Substitutions in a minibinder against a Fusobacterium hexapeptide repeat protein

The target is a bacterial transferase hexapeptide repeat protein from Fusobacterium, and the sequence used here may be just one domain of it.

Target sequence: MKKIIIIGAGAFSREVHWLIEEINNTKNEWEVLGFLDDNLENKGKIIHGKPVLGQIEELKFLSEDVYSIITIANGNVREKIVNKFKNRKYATLIHPNVSIHSSNSIGEGTIICSGNIITVDVNIGKHVIVNLSCTIGHDAVINDYVTIFPGVNISGGVHVGKNSNIGTGSAILQYLKIGKNVTLGSLSNVIRDIPSDCTAVGNPAKVIKKYEK

The starting design is a helical minibinder of 74 residues: MSEEEKMEAVMKRARKLIKKLKELKESGDDDDEEEIKELEEDLRKAYDELLTSIGLNSKEAEEVMKEAKEVLDS

The site on the target includes a short helical stretch bearing Glu58, Lys60 and Phe61, the loop from Leu62 to Val66 that follows it, and two other loop residues, Leu33 and Leu53. The binder faces it with its second and third helices. All structures and binding effects described here are model predictions, and none is an experimental measurement.

Every substitution is in the binder. Each candidate is made from the baseline, the best design so far, and compared with it.

What happens with R44W + T52I, both in the second helix?

Prediction: The candidate underperforms in silico by a wide margin. In the baseline, the binder's Arg44 hydrogen bonds to the backbone of the target's Lys60 and lies against Leu62 and Ser63, while the binder's Thr52 touches the target's Leu33. The candidate cannot be placed reliably, so its new contacts are unknown. A rigid tryptophan may be unable to copy arginine's reach to the backbone, but either substitution could be responsible. Neither is kept.

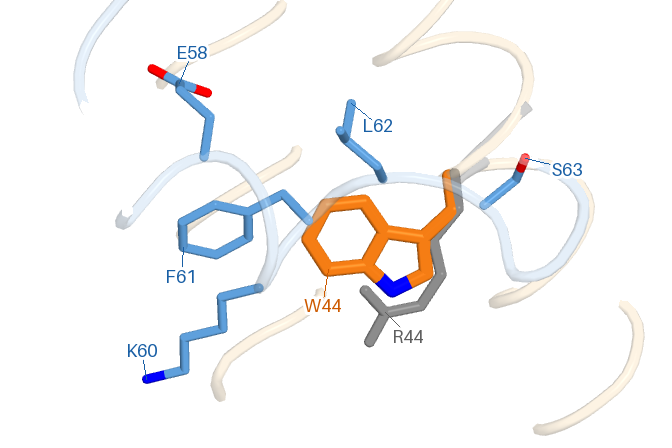
R44W, with the variant laid onto the earlier design's pose near the target's Lys60, Leu62 and Ser63; in the close-ups the old side chain is gray, the new one orange and target residues blue. Here and below, any dashes link polar atoms that lie close in one sampled model; the discussion ignores those that don't recur across predictions.

How does Y47W, an exchange of aromatic residues in the second helix, compare?

Prediction: It is predicted to impair binding severely. The binder's Tyr47 rests on the target's Phe61 and Leu62 and hydrogen bonds to Glu58. With tryptophan, no dependable binding arrangement emerges. The larger ring lacks tyrosine's hydroxyl, so it probably suits neither the space nor the polar partner. Tyr47 stays.

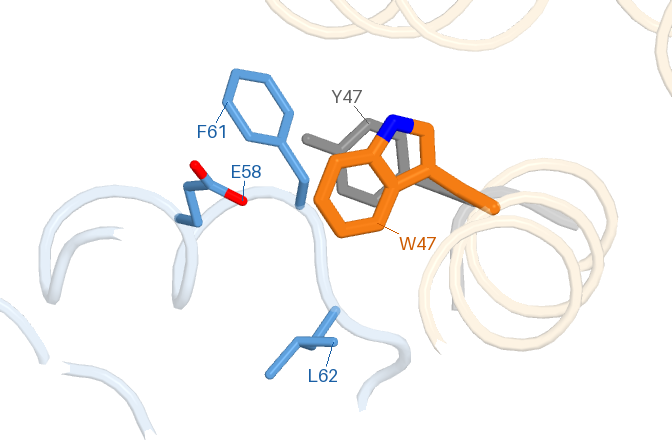
Y47W beside the target's Glu58, Phe61 and Leu62.

What does D73E do near the end of the third helix?

Prediction: The modelled interface improves greatly. The binder's Asp73 forms a salt bridge with the target's Lys60 and touches Phe61, and Glu73 does the same, so the contacts alone do not explain the gain. One possibility is that the extra methylene lets the side chain lie more comfortably against the ring. D73E enters the baseline.

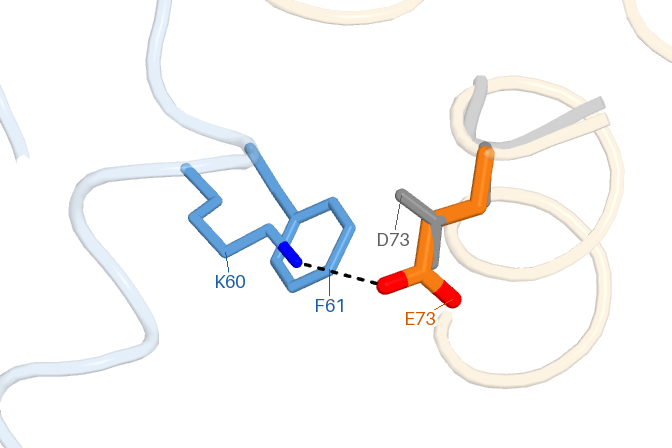
D73E with the target's Lys60 and Phe61.

What about E41K + Y47I + L72F, spread over the second and third helices?

Prediction: This candidate is predicted to bind far more weakly. In the baseline, the binder's Glu41 lies against the target's Ser63 and Glu64 and hydrogen bonds to the Glu64 backbone, while the binder's Tyr47 and Leu72 both touch the target's Phe61. Lysine might seem a better neighbour for the target's acidic Glu64 and Asp65, but the candidate has no trustworthy placement in which to check this. Isoleucine also removes the ring and hydroxyl of Tyr47. The effects cannot be separated, and all three substitutions are dropped.

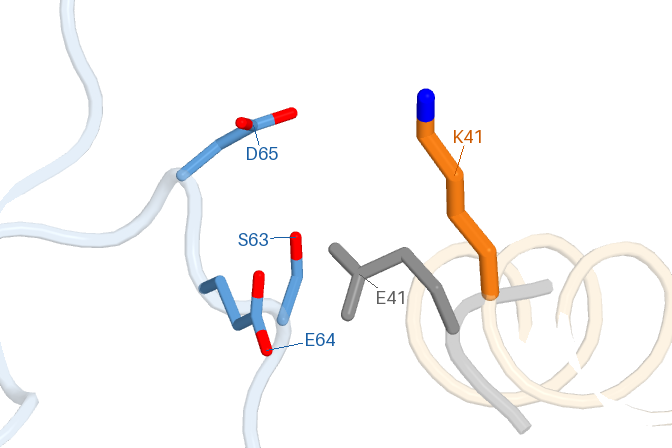
E41K next to the target's Ser63, Glu64 and Asp65.

How does the design respond to K16E in the first helix?

Prediction: Binding is predicted to stay about the same. Neither lysine nor glutamate at binder position 16 makes lasting contact with the target, which probably explains why the charge reversal matters so little. The baseline is unchanged.

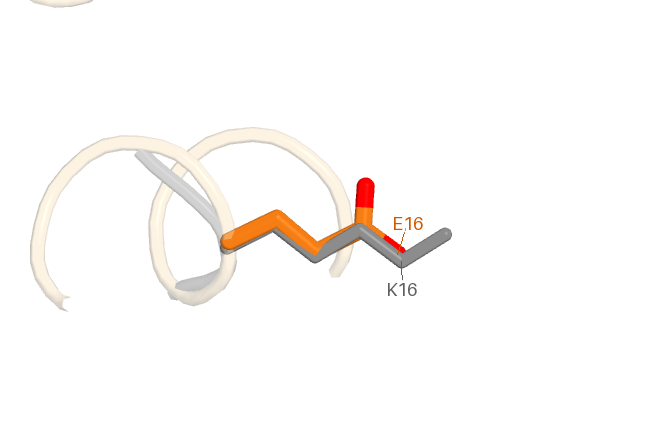
K16E, with no target residue close enough to be drawn.

What follows from L51E in the second helix?

Prediction: The substitution is predicted to destabilize the complex drastically. The binder's Leu51 nestles against the target's Leu53 and Glu58, whereas the glutamate version finds no convincing position on the target. A carboxylate here would probably have to shed water beside a nonpolar leucine while also facing another negative charge. Leu51 is retained.

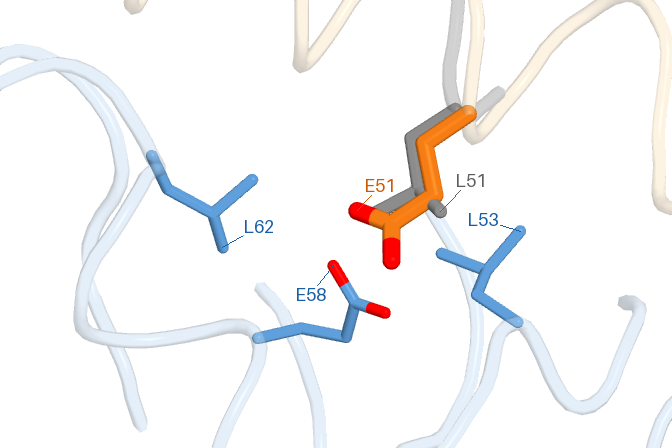
L51E, with the variant laid onto the earlier design's pose near the target's Leu53, Glu58 and Leu62.

What is the effect of D48T + K69R, in the second and third helices respectively?

Prediction: The pair outperforms the baseline in silico. The binder's Thr48 keeps the contact that aspartate had with the target's Leu62 and the hydrogen bond to the Ser63 backbone, but gives up its other contacts with Ser63. The binder's Arg69 still lies on the target's Phe61, though without the salt bridge that lysine made to Glu58.

Elsewhere in the binder, Glu41 gains a hydrogen bond to the target's Ser63, Tyr47 now presses against Glu58, and Arg44 stops touching Ser63. An uncharged threonine with a methyl group may suit the spot beside the target's Leu62, but neither substitution can be credited separately. Both are carried forward.

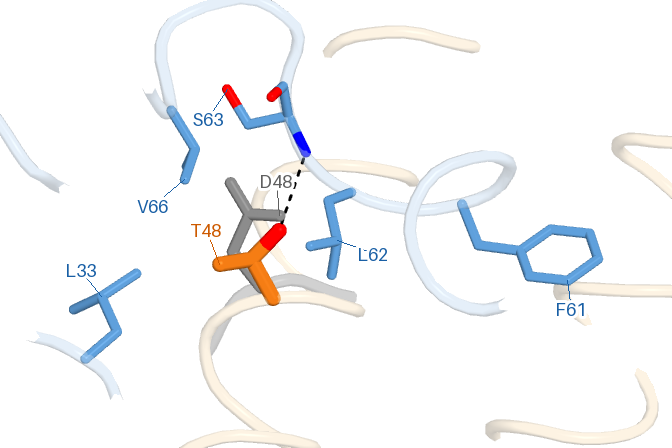
D48T among the target's Leu33, Leu62, Ser63 and Val66.

How does E41G + T52W + E73R fare?

Prediction: The modelled interface deteriorates sharply. Glycine at binder position 41 loses the packing and hydrogen bonds with the target's Ser63 and Glu64, and may also loosen the helix. The binder's Thr52 touches the target's Leu33 and Leu53, while Trp52 touches Leu33 and Glu31 instead. The binder's Arg73 stays on the target's Phe61 but cannot form the salt bridge with Lys60. Any of these changes could contribute, and none is adopted.

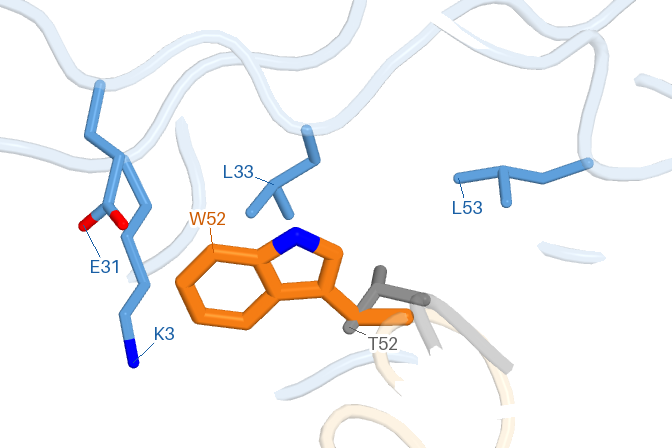
T52W with the target's Glu31, Leu33 and Leu53.

Where does R44M + R69E + E73Q lead?

Prediction: The combination is predicted to impair binding heavily. In the baseline, all three binder residues touch the target's Phe61, with Arg44 bonding to the Lys60 backbone and Glu73 pairing with the Lys60 charge. The candidate is modelled on a different part of the target altogether. Its Met44 lies against the target's Cys198, Lys209, Lys210 and Tyr211, its Glu69 against Val201 and Ile208, and its Gln73 against Ile208. The move suggests a lost fit to the original site, without showing which substitution causes it. The baseline stands.

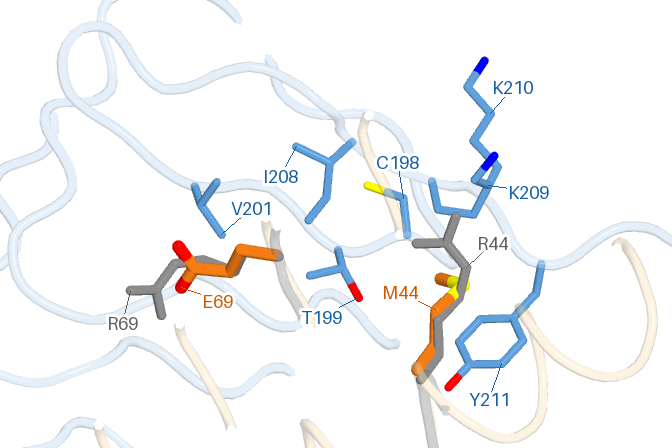
R44M + R69E, with the old binder laid onto the new pose near the target's Cys198, Val201, Ile208 and Tyr211.

What does E73K do on its own?

Prediction: The candidate performs about as well as the baseline in silico. The binder's Lys73 keeps the contact with the target's Phe61, but the salt bridge to Lys60 disappears. That bridge therefore seems dispensable. Glutamate and lysine both offer a longer carbon chain than aspartate, so reach along the ring may matter more than charge here. Glu73 remains in the baseline.

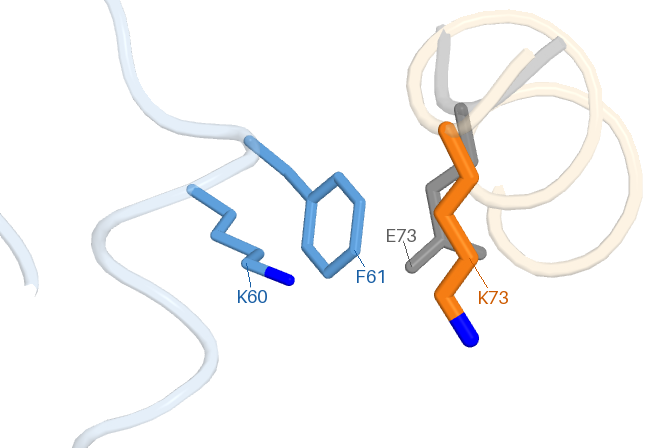
E73K with the target's Lys60 and Phe61.

What comes of K16E + E62I + M65L, in the first and third helices?

Prediction: This set is predicted to bind more tightly. None of the three binder positions has a persistent target contact before or after, so direct contacts offer no explanation. K16E alone made little difference on an earlier baseline, which points tentatively to the other two or to the combination. Isoleucine and leucine might firm up the packing of the binder's third helix. All three substitutions join the baseline.

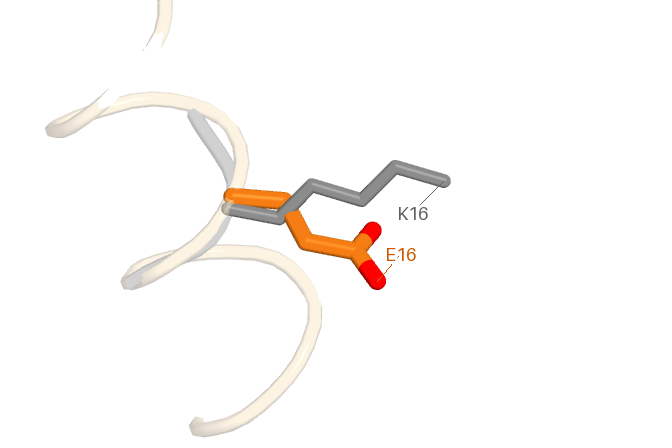
K16E, with no target residue near enough to appear.

How does M11K + E35L, in the first and second helices, turn out?

Prediction: It underperforms in silico. Neither binder position engages the target steadily in either design, so the contacts do not account for the decline. Exchanging a nonpolar residue for a charged one, and the reverse, may disturb the binder's own fold. The pair is discarded.

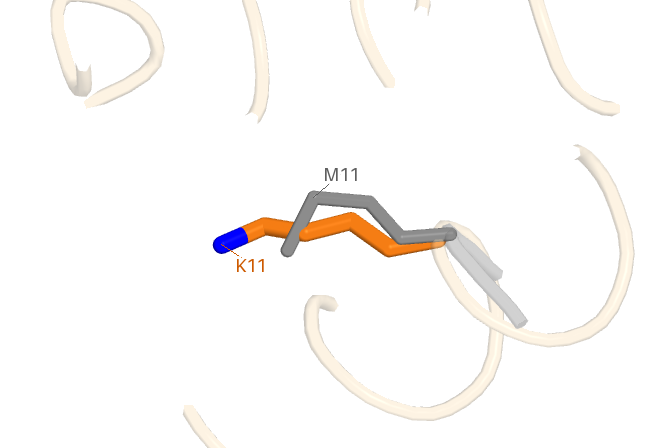
M11K, with no target residue within drawing range.

What does L72F do as a single substitution in the third helix?

Prediction: The complex is predicted to be strongly destabilized. The binder's Phe72 touches the target's Phe61 just as Leu72 does, and the binder's Arg69 even gains a salt bridge to the target's Glu58. The contacts leave the loss unexplained, although a larger, flatter side chain may fit poorly among the binder residues around the target's ring. Leu72 is kept.

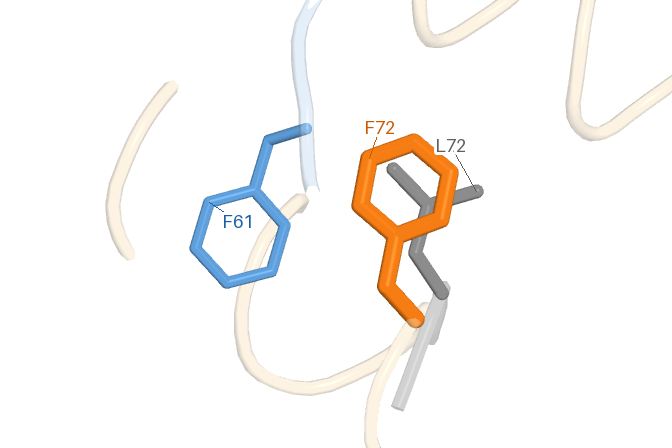
L72F beside the target's Phe61.

What happens with L56K, in the loop between the second and third helices?

Prediction: The modelled interface is essentially as good as before. The binder's Leu56 has no regular contact with the target, and Lys56 only grazes the target's Pro51 and Leu53. The position probably lies at the rim, where a charge can remain in water. The substitution is not carried forward.

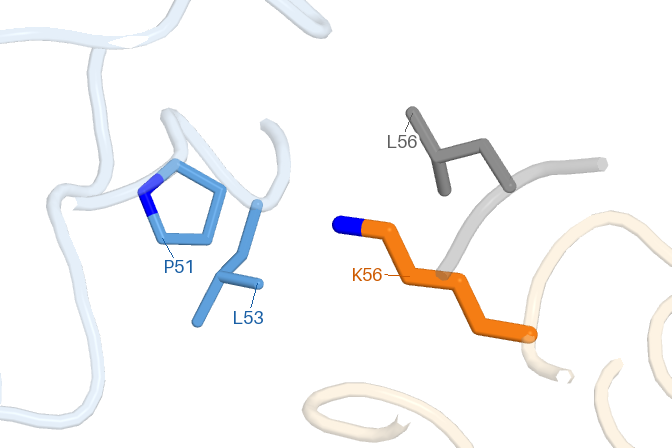
L56K, with the old binder laid onto the new pose near the target's Pro51 and Leu53.

What is the result of R69D in the third helix?

Prediction: The candidate is predicted to bind much more weakly. Like arginine, the binder's Asp69 touches the target's Phe61, but the binder's Thr48 loses its contact with the target's Leu62. Aspartate offers less surface to the ring and brings negative charge toward the target's Glu58, which may unsettle the wider interface. This reading also fits the poor showing of the candidate containing R69E. Arg69 stays.

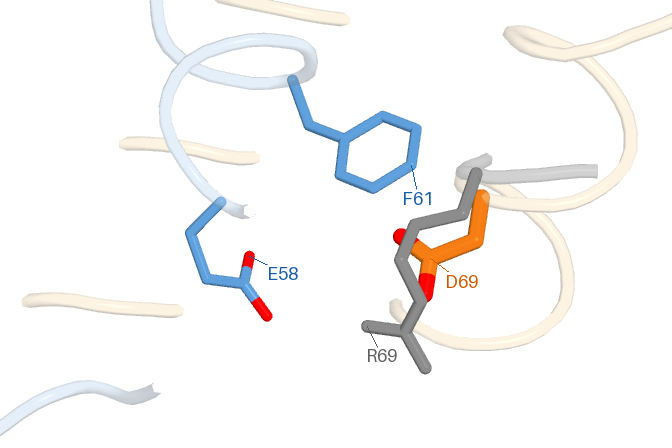
R69D with the target's Glu58 and Phe61.

The best design overall carries K16E + D48T + E62I + M65L + K69R + D73E. It far outperforms the starting design in silico, and its interface is modelled with confidence.

Final sequence: MSEEEKMEAVMKRARELIKKLKELKESGDDDDEEEIKELEEDLRKAYTELLTSIGLNSKEAIEVLKEAREVLES

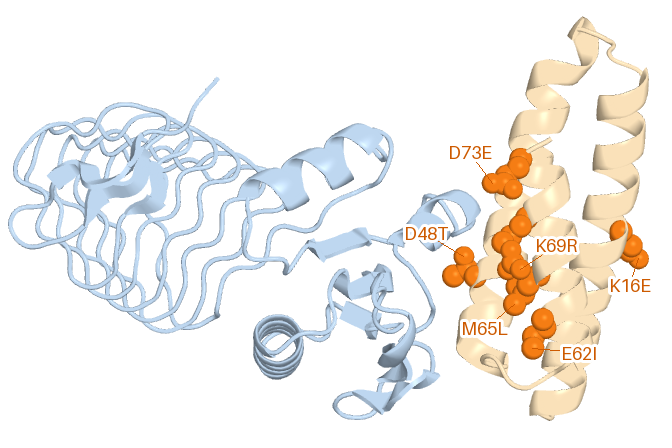
The whole final complex, with the target pale blue, the binder pale orange and the side chains that differ from the start as orange spheres.

What does this target want from a binder?

The predictions favor a close fit around the target's Phe61, supplied by the binder's Arg44, Tyr47, Arg69, Leu72 and Glu73. They favor tyrosine at 47, which also hydrogen bonds to the target's Glu58, and leucine at 72. Position 69 appears to suit a long, positive side chain, while 73 does well with glutamate or lysine. Beside that cluster, the binder's Leu51 provides nonpolar packing on the target's Leu53, and the small Thr52 meets Leu33 and Leu53.

Along the target's loop, the favored design uses Glu41 and Thr48 to hydrogen bond to the backbone of Glu64 and Ser63 respectively, and its Arg44 forms a salt bridge with the target's Glu64. The evidence for binder positions 41, 44, 48 and 52 is less direct, since they change only in combinations. Positions away from the interface also appear to matter, possibly through the binder's fold.

The predictions argue most clearly against larger rings at binder positions 47 and 72 and against acidic side chains at 51 and 69, both near the target's Glu58. At this site, they favor side chains of fitting size and shape over added bulk or extra salt bridges.